The target is a DUF2267 domain-containing protein from Caulobacterales.

Target sequence: MTSSLPVFDTTVQETNTWLKVIGSELGPCDRHQAYQGARATLHALRDRLAPDAAMNFAAQLPMLLRGVFTEGWRPSQTPTQERDVDAFLARIETALPPDFPIETESLARGVLRGLSTQMDHDLLTKVLRQLPTPLRALWPQTLATL

Starting minibinder sequence: SLEPYYRFIKEAKETYDQLDAFVKDFEKNDMDSPKTTKEDHEYYEAVKAIRDILKDSISVFREYVKEEENQ

In silico complex, binder last:
């Protein structure tokens, strides 16, 4: 018996809309790969931010992605201390499946670009101010030149 | 301001309650029924997984808000 639960269908559709936008920034990939890349990038960003900034960032995500964002989060152990791009990318790479087909820097840039099209730029500017300059360079140029 | 966190908790809880009601009804009335299709079971499993994600997220947000209010 086919059953419809509108709140579930809506939550899933909102998430799929965001993953479609993110996937369009990643080159050839399926929706599952876009999800895995977004999850790994969001977790690395979440952990690099002080908890209050991470929560403010999360508040703009669709409900399901907010849940994904908080998965495994230990706020008392944040912010982490990455100061350069390579250290930040290493955290993303650790959270990806083995042999992930997208190069990690391209992945991070694409995910962050996709998120930026869906989010309030004033909030993103505040988040970026908490990052060292090399990490800000991963974001779209209009946001990175604070 | 803690307003965005309270708004998330409220919205997520409302969604959680609807998902949880579906999950519990399926487990009570449909899980063992010969009329329940493979497709119905797959939908149930997806709803349950998202319900559990929201439960964990709500817990994290509530804990953080509680800590901030005590500071």
């Amino acid at each position: 018996m086919t059953s419809s639960l509108p709140v579930f269908d809506t939550t899933v559709q909102e998430t799929n809309t965001w993953l479609k936008v993110i996937g369009s920034e990643l080159g050839p990939c399926d929706r599952h790969q876009a999800y895995q890349g977004a999850r790994a990038t969001l977790h690395a960003l979440r952990d690099r931010l002080a908890p209050d900034a991470a929560m403010n960032f999360a508040a703009q995500l669709p409900m399901l992605l907010r849940g994904v964002f908080t998965e495994g989060w230990r706020p008392s152990q944040t912010p982490t201390q990455e100061r350069d791009v390579d250290a930040f990318l290493a955290r993303i790479e650790t959270a990806l499946p083995p042999d992930f087909p997208i190069e990690t820097e391209s992945l991070a840039r694409g995910v962050l670009r996709g998120l930026s099209t869906q989010m309030d730029h004033d909030l993103l500017t505040k988040v970026l101010r908490q990052l060292p300059t090399p990490l800000r360079a991963l974001w779209p140029q209009t946001l990175a030149t604070l | 301001s803690l307003e965005p966190y309270y708004r998330f908790i409220k919205e997520a809880k409302e969604t959680y309650d609807q998902l949880d009601a579906f999950v519990k009804d399926f487990e009570k009335n449909d899980m063992d029924s010969p009329k329940t299709t493979k497709e119905d079971h797959e939908y149930y499993e997806a709803v349950k997984a998202i319900r559990d994600i929201l439960k964990d997220s709500i817990s994290v947000f509530r804990e953080y808000v509680k800590e901030e209010e005590n500071q």

Every structure and every effect on binding described here is computed, not measured.

The first mutant, D40W, is predicted to be tolerated, doing about as well as the starting design. Asp40, in the binder's second helix, only grazes target Met1 and Thr2, whereas tryptophan lies against target Thr2, Ser3 and Ser4. Binder Phe22 and Asp30 also pick up contacts with that threonine. Covering more of the target's N-terminal tail brings no evident benefit, perhaps because a chain end makes a mobile partner, so the starting design remains the running best.

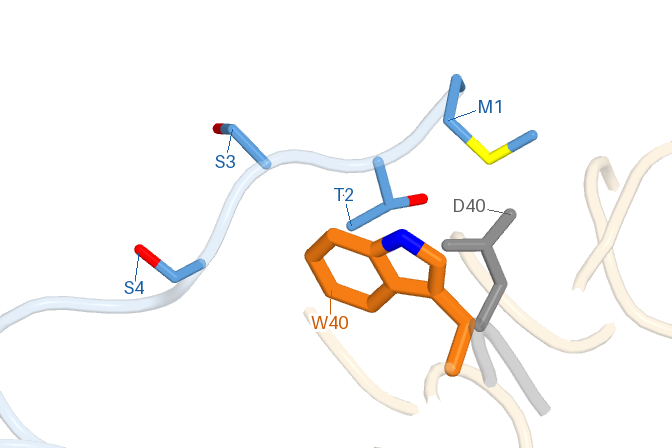
D40W beside target Met1, Thr2, Ser3 and Ser4, with the old side chain in gray, the new one in orange and the target's residues in blue. In every panel, a dashed line is a polar contact in that particular model; a bond that most other predictions lack is treated as absent in the text.

T15I, in the first helix, is also predicted to be tolerated. Binder Thr15 rests against target Val7 and Met63, and isoleucine touches the same residues. Trading a hydroxyl for more hydrocarbon looks sensible beside such nonpolar partners, but threonine's branched side chain may already supply the useful packing. Thr15 stays.

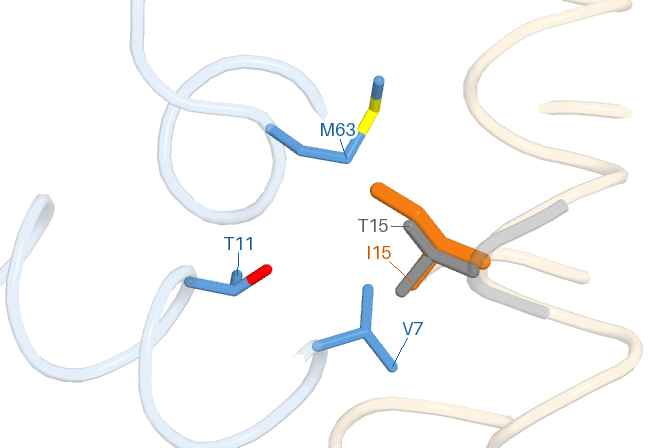
T15I with target Val7, Thr11 and Met63.

For Q18V, the prediction is a tolerated edit with no real gain. Binder Gln18, about a turn further along the first helix, leans on target Val7, and valine keeps that contact. Pairing one small hydrophobe with another apparently adds nothing over glutamine, and the edit is not carried forward.

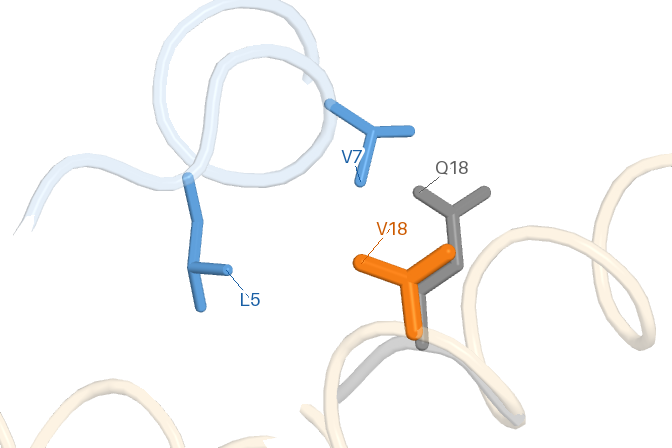
Q18V near target Leu5 and Val7.

Q18K puts a positive charge at the same position and is likewise predicted to be tolerated. Lysine meets target Val7 as glutamine does, presumably through its methylene groups. With amide, hydrophobic and charged side chains all faring alike, this looks like a permissive edge of the interface. The running best keeps Gln18, even though the mutant adds a contact between binder Asp40 and target Thr2.

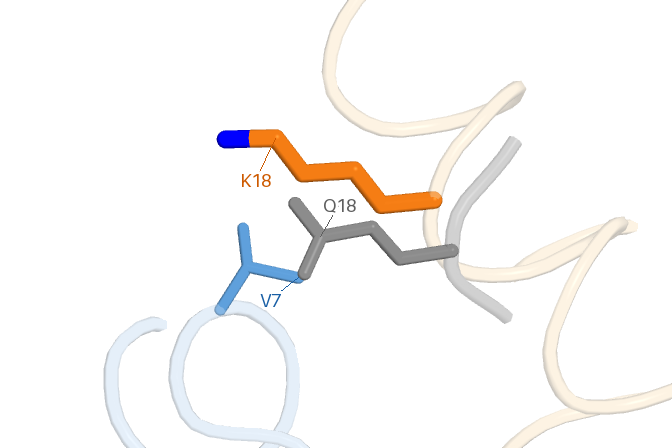
Q18K next to target Val7.

Back in the second helix, D40Y is predicted to be tolerated. The binder's aspartate is in glancing contact with target Met1 and Thr2, and tyrosine merely brushes target Ser3. As with tryptophan, an aromatic ring seems to find nothing of value along this stretch of the tail, so Asp40 remains.

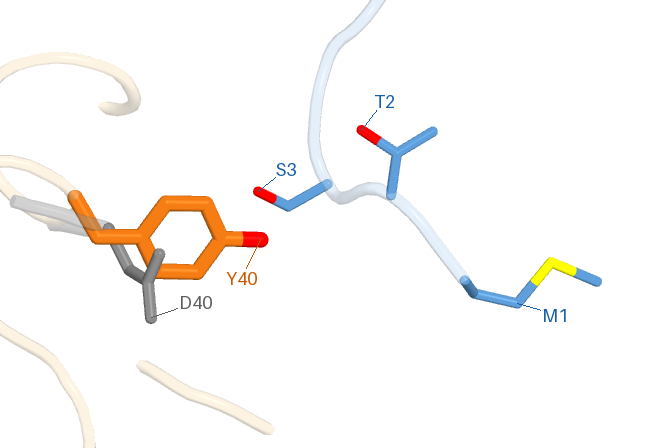
D40Y alongside target Met1, Thr2 and Ser3.

L54I comes out as tolerated in the prediction, level with the running best. Leu54, in the binder's second helix, sits against target Met63, and so does isoleucine. The two isomers differ in where they branch, and a flexible methionine can plausibly adjust to either. Leucine is retained.

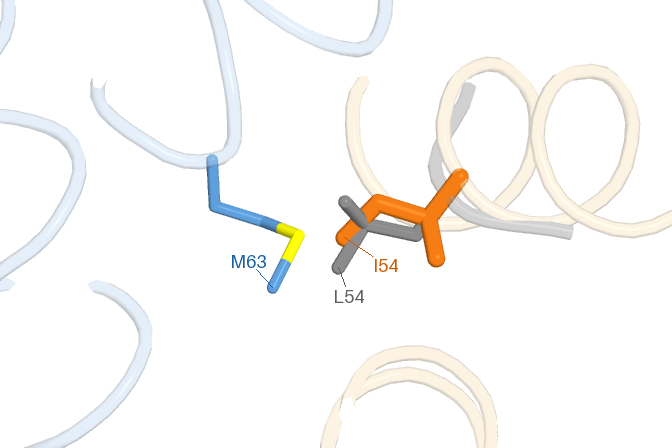
L54I with target Met63.

The reverse swap one residue earlier, I53L, is predicted to be advantageous. Binder Ile53 contacts target Leu64 and Gly67, while leucine keeps Gly67 and exchanges Leu64 for target Val68 and Glu71. Elsewhere, binder Tyr5 gains packing against target Asp52, and binder Phe8 against target Met55. A glycine leaves a shallow hollow on a helix, and leucine, which branches further from the backbone, may fit across this one better. Its greater helix propensity could help too. This mutant becomes the running best.

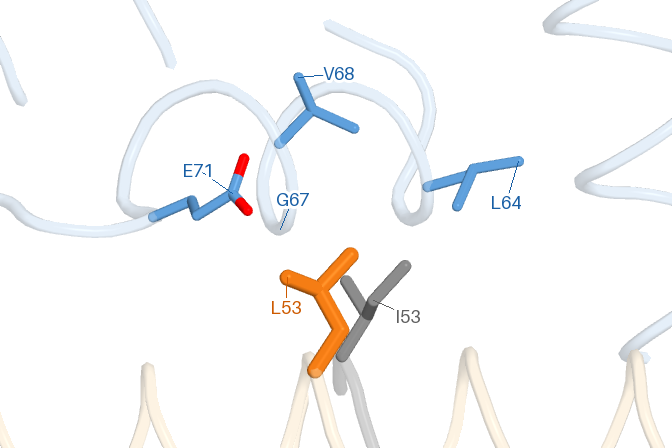
I53L among target Leu64, Gly67, Val68 and Glu71.

On that background, Y43I is predicted to be damaging. Tyr43, in the binder's second helix, lies against target Leu5, Phe8 and Asp9, and hydrogen-bonds to both Asp9 and the backbone of Leu5. Isoleucine retains only the contact with target Phe8, and nearby binder Leu19 and Ala46 lose packing as well. The site appears to suit tyrosine because it offers a nonpolar surface for the ring right beside polar partners for the hydroxyl. The edit is dropped.

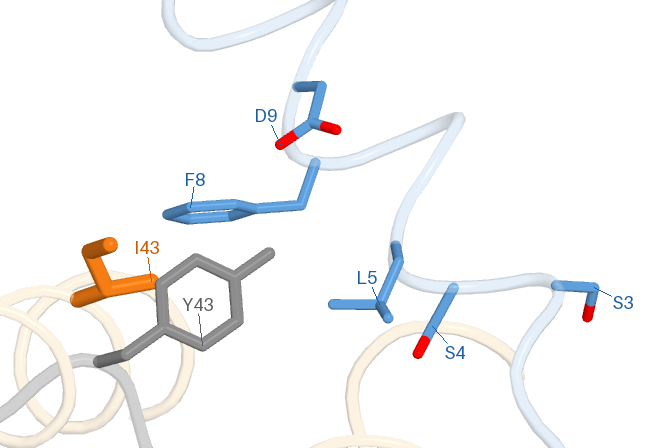
Y43I with target Ser3, Ser4, Leu5, Phe8 and Asp9.

S57R, further along the second helix, is predicted to be advantageous. Binder Ser57 hydrogen-bonds to target Thr70. Arginine bonds to that residue's backbone and also lies along target Thr70 and Glu71. In the first helix, binder Pro4 gains contact with target Met55 and Asn56, and binder Arg7 bonds to Asn56, although some contacts go, including a hydrogen bond from binder Tyr5 to target Asp52. A long side chain tipped with hydrogen-bond donors probably suits the exposed backbone of this target loop. The running best now carries I53L and S57R.

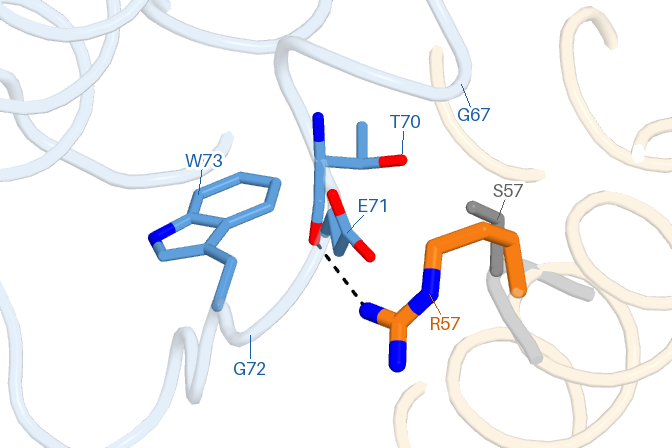
S57R beside target Gly67, Thr70, Glu71, Gly72 and Trp73.

Near the end of the second helix, Y64D is predicted to be severely damaging. In the running best, Tyr64 rests on target Pro75, while the much shorter aspartate only skims target Trp73, Arg74 and Pro75. The first helix suffers too: binder Pro4 loses target Asn56, and binder Tyr5 loses its packing on target Asp52 and its hydrogen bond to the backbone of target Pro51. Aromatic rings stack well on proline, and this pairing may steady that whole end of the binder. Tyr64 is kept.

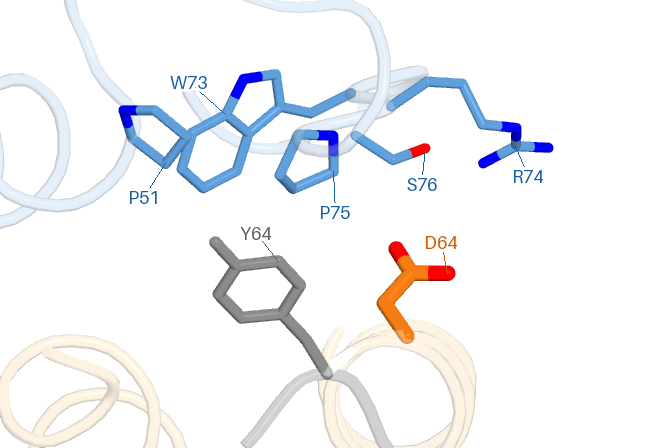
Y64D with target Pro51, Trp73, Arg74, Pro75 and Ser76.

The prediction for F22L is that it is damaging. Phe22, in the binder's first helix, covers target Ser3 and Leu5. With leucine, the binder shifts on the target and the new side chain meets target Val7 and Thr11 instead. Fresh contacts appear, such as binder Gln18 with target Met63, but binder Pro4 and Tyr5 lose the same ones as in Y64D. Hydrophobicity alone seems insufficient here, and the ring's reach or flat face may help hold the binder in register. The running best is unchanged.

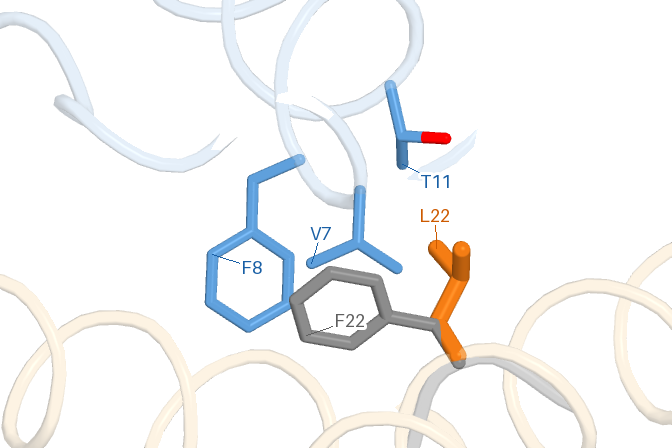
F22L with target Val7, Phe8 and Thr11, with the old binder superimposed on the new pose.

F8Y adds just a hydroxyl in the first helix and is predicted to be strongly damaging. Binder Phe8 sits against target Met55 and Arg66, and tyrosine does the same, so its own contacts do not explain the result. Around it, binder Ala12 and Leu54 both lose target Met63 and binder Arg7 loses its bond to target Asn56, while binder Leu19 regains target Leu5. One reading is that the hydroxyl is costly to bury without a partner and disturbs the neighbouring packing. Phenylalanine stays.

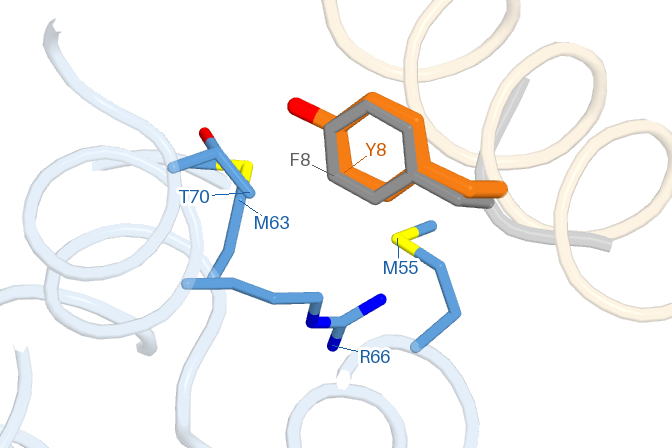
Binder edit F8Y among target Met55, Met63, Arg66 and Thr70.

Y64R is predicted to be severely damaging as well. Arginine preserves the contact that binder Tyr64 makes with target Pro75 and even adds a hydrogen bond to the backbone of target Trp73. Yet binder Pro4 again parts from target Asn56, and binder Tyr5 loses both its bond and its packing with target Pro51. Since either charge fares badly at position 64, the missing aromatic ring is the likelier common cause. This edit is also left behind.

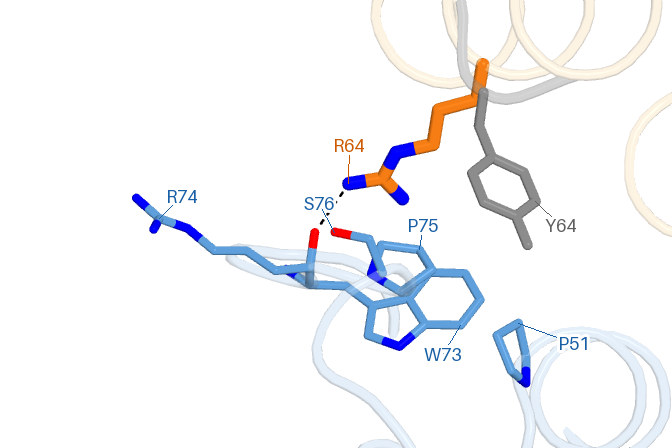
Y64R near target Pro51, Trp73, Arg74, Pro75 and Ser76.

In the middle of the second helix, I50L is predicted to be strongly advantageous. Binder Ile50 touches target Phe8 and Leu64, and leucine keeps only Phe8, so the local contacts do not account for the gain. Further away, binder Arg57 adds a hydrogen bond to the backbone of target Trp73, binder Tyr5 reaches target Pro75, and binder Tyr64 reaches target Ser76. Binder Tyr5 and Thr15 give up packing on target Asp52 and Val7, respectively. Leucine may let the helix settle in a way that better engages the target's loop. I50L joins I53L and S57R in the running best.

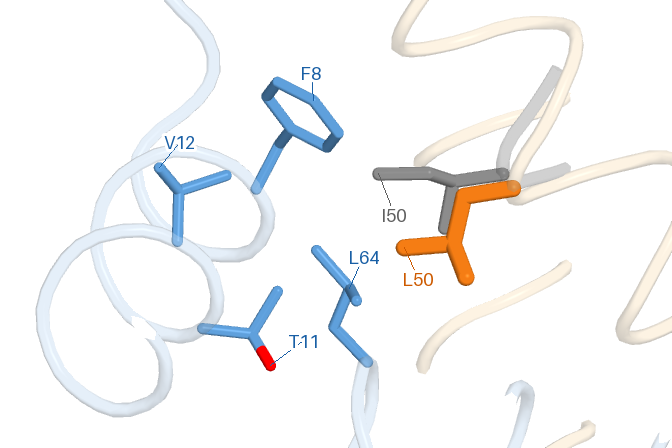
I50L with target Phe8, Thr11, Val12 and Leu64.

S1K, at the binder's N-terminus, is predicted to be tolerated. Ser1 uses its backbone to hydrogen-bond to target Asp52, whereas lysine makes only passing contact with that residue. The opposite charges form no steady salt bridge, possibly because the chain end is too free to move. Binder Leu50 picks up target Leu64, but with no overall benefit the edit is not adopted.

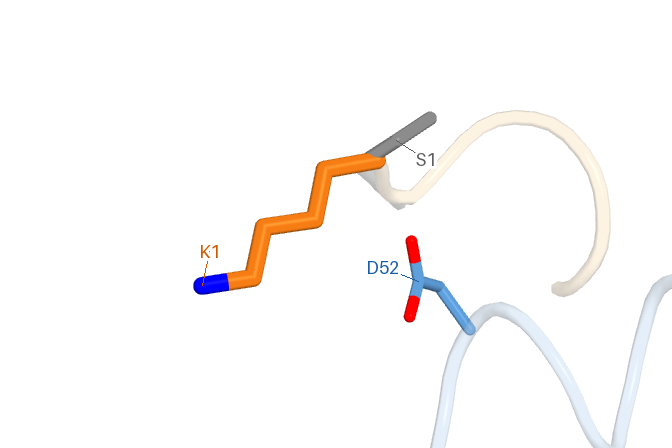
S1K next to target Asp52.

D40R is another edit predicted to be tolerated. In the running best, Asp40 hardly reaches target Met1, while arginine hydrogen-bonds to the backbone of target Thr2 and Ser3. Binder Leu50 again gains target Leu64. Bonds to an exposed tail probably do little more than replace bonds to water, which fits this position's indifference to tryptophan and tyrosine. Asp40 stays in place.

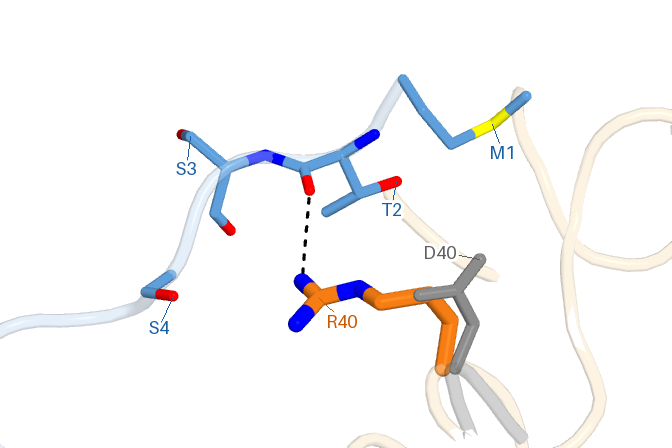
D40R alongside target Met1, Thr2, Ser3 and Ser4.

With I58M, in the second helix, the predicted verdict is again tolerated. Neither isoleucine nor methionine makes a lasting contact with the target from this binder position. Exchanging similarly sized hydrophobes away from the interface would be expected to matter little, and the running best keeps Ile58.

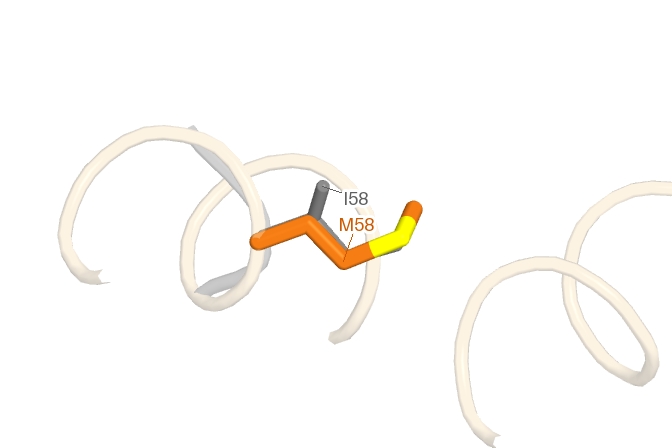
I58M on the binder, with no target residue near enough to be drawn.

F22Y is predicted to be tolerated, on a par with the running best. Binder Phe22 contacts target Ser3 and Leu5, and tyrosine holds on to Leu5. Set beside F22L, this suggests that the aromatic ring is what counts, and that there is room here for a hydroxyl that binder position 8 does not accept. The edit is not carried forward.

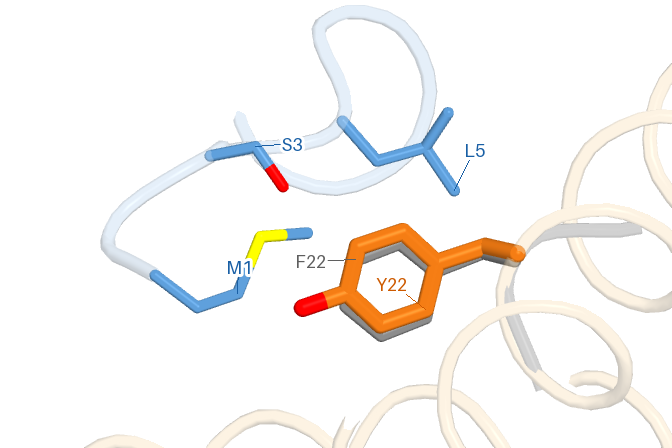
F22Y with target Met1, Ser3 and Leu5.

The best design overall combines I50L, I53L and S57R. It is predicted to be far better than the starting design, and its interface is modelled with confidence.

Final minibinder sequence: SLEPYYRFIKEAKETYDQLDAFVKDFEKNDMDSPKTTKEDHEYYEAVKALRDLLKDRISVFREYVKEEENQ

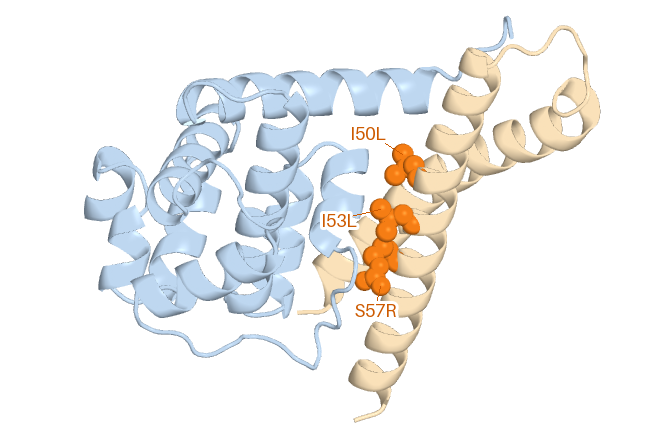
The whole final complex, with the target in pale blue, the binder in pale orange and the side chains that differ from the start as orange spheres.

Against this target, the predictions favor a largely nonpolar face across both binder helices. Leucine is preferred to isoleucine at binder position 50, against target Phe8, and at position 53, over target Gly67, while either serves at position 54 against target Met63. At binder position 57, arginine is favored over serine, probably because it can lie along the target's loop and bond to the backbone of Thr70 and Trp73.

Around that centre, the predictions favor keeping the binder's aromatics: Phe8 against target Met55 and Arg66, phenylalanine or tyrosine at position 22 against target Leu5, Tyr43 bonding to target Leu5 and Asp9, and Tyr64 on target Pro75. Binder Tyr5 and the salt bridge from binder Glu11 to target Arg66 also belong to the modelled interface, though no mutant tests them directly.

The changes to avoid, by these predictions, are a hydroxyl on binder Phe8, a charged replacement for binder Tyr64, and an aliphatic side chain in place of the ring at binder position 22 or 43. Binder positions 1, 15, 18, 40 and 58 accept the substitutions tried without predicted gain, even when these add contacts to the tip of the target's tail.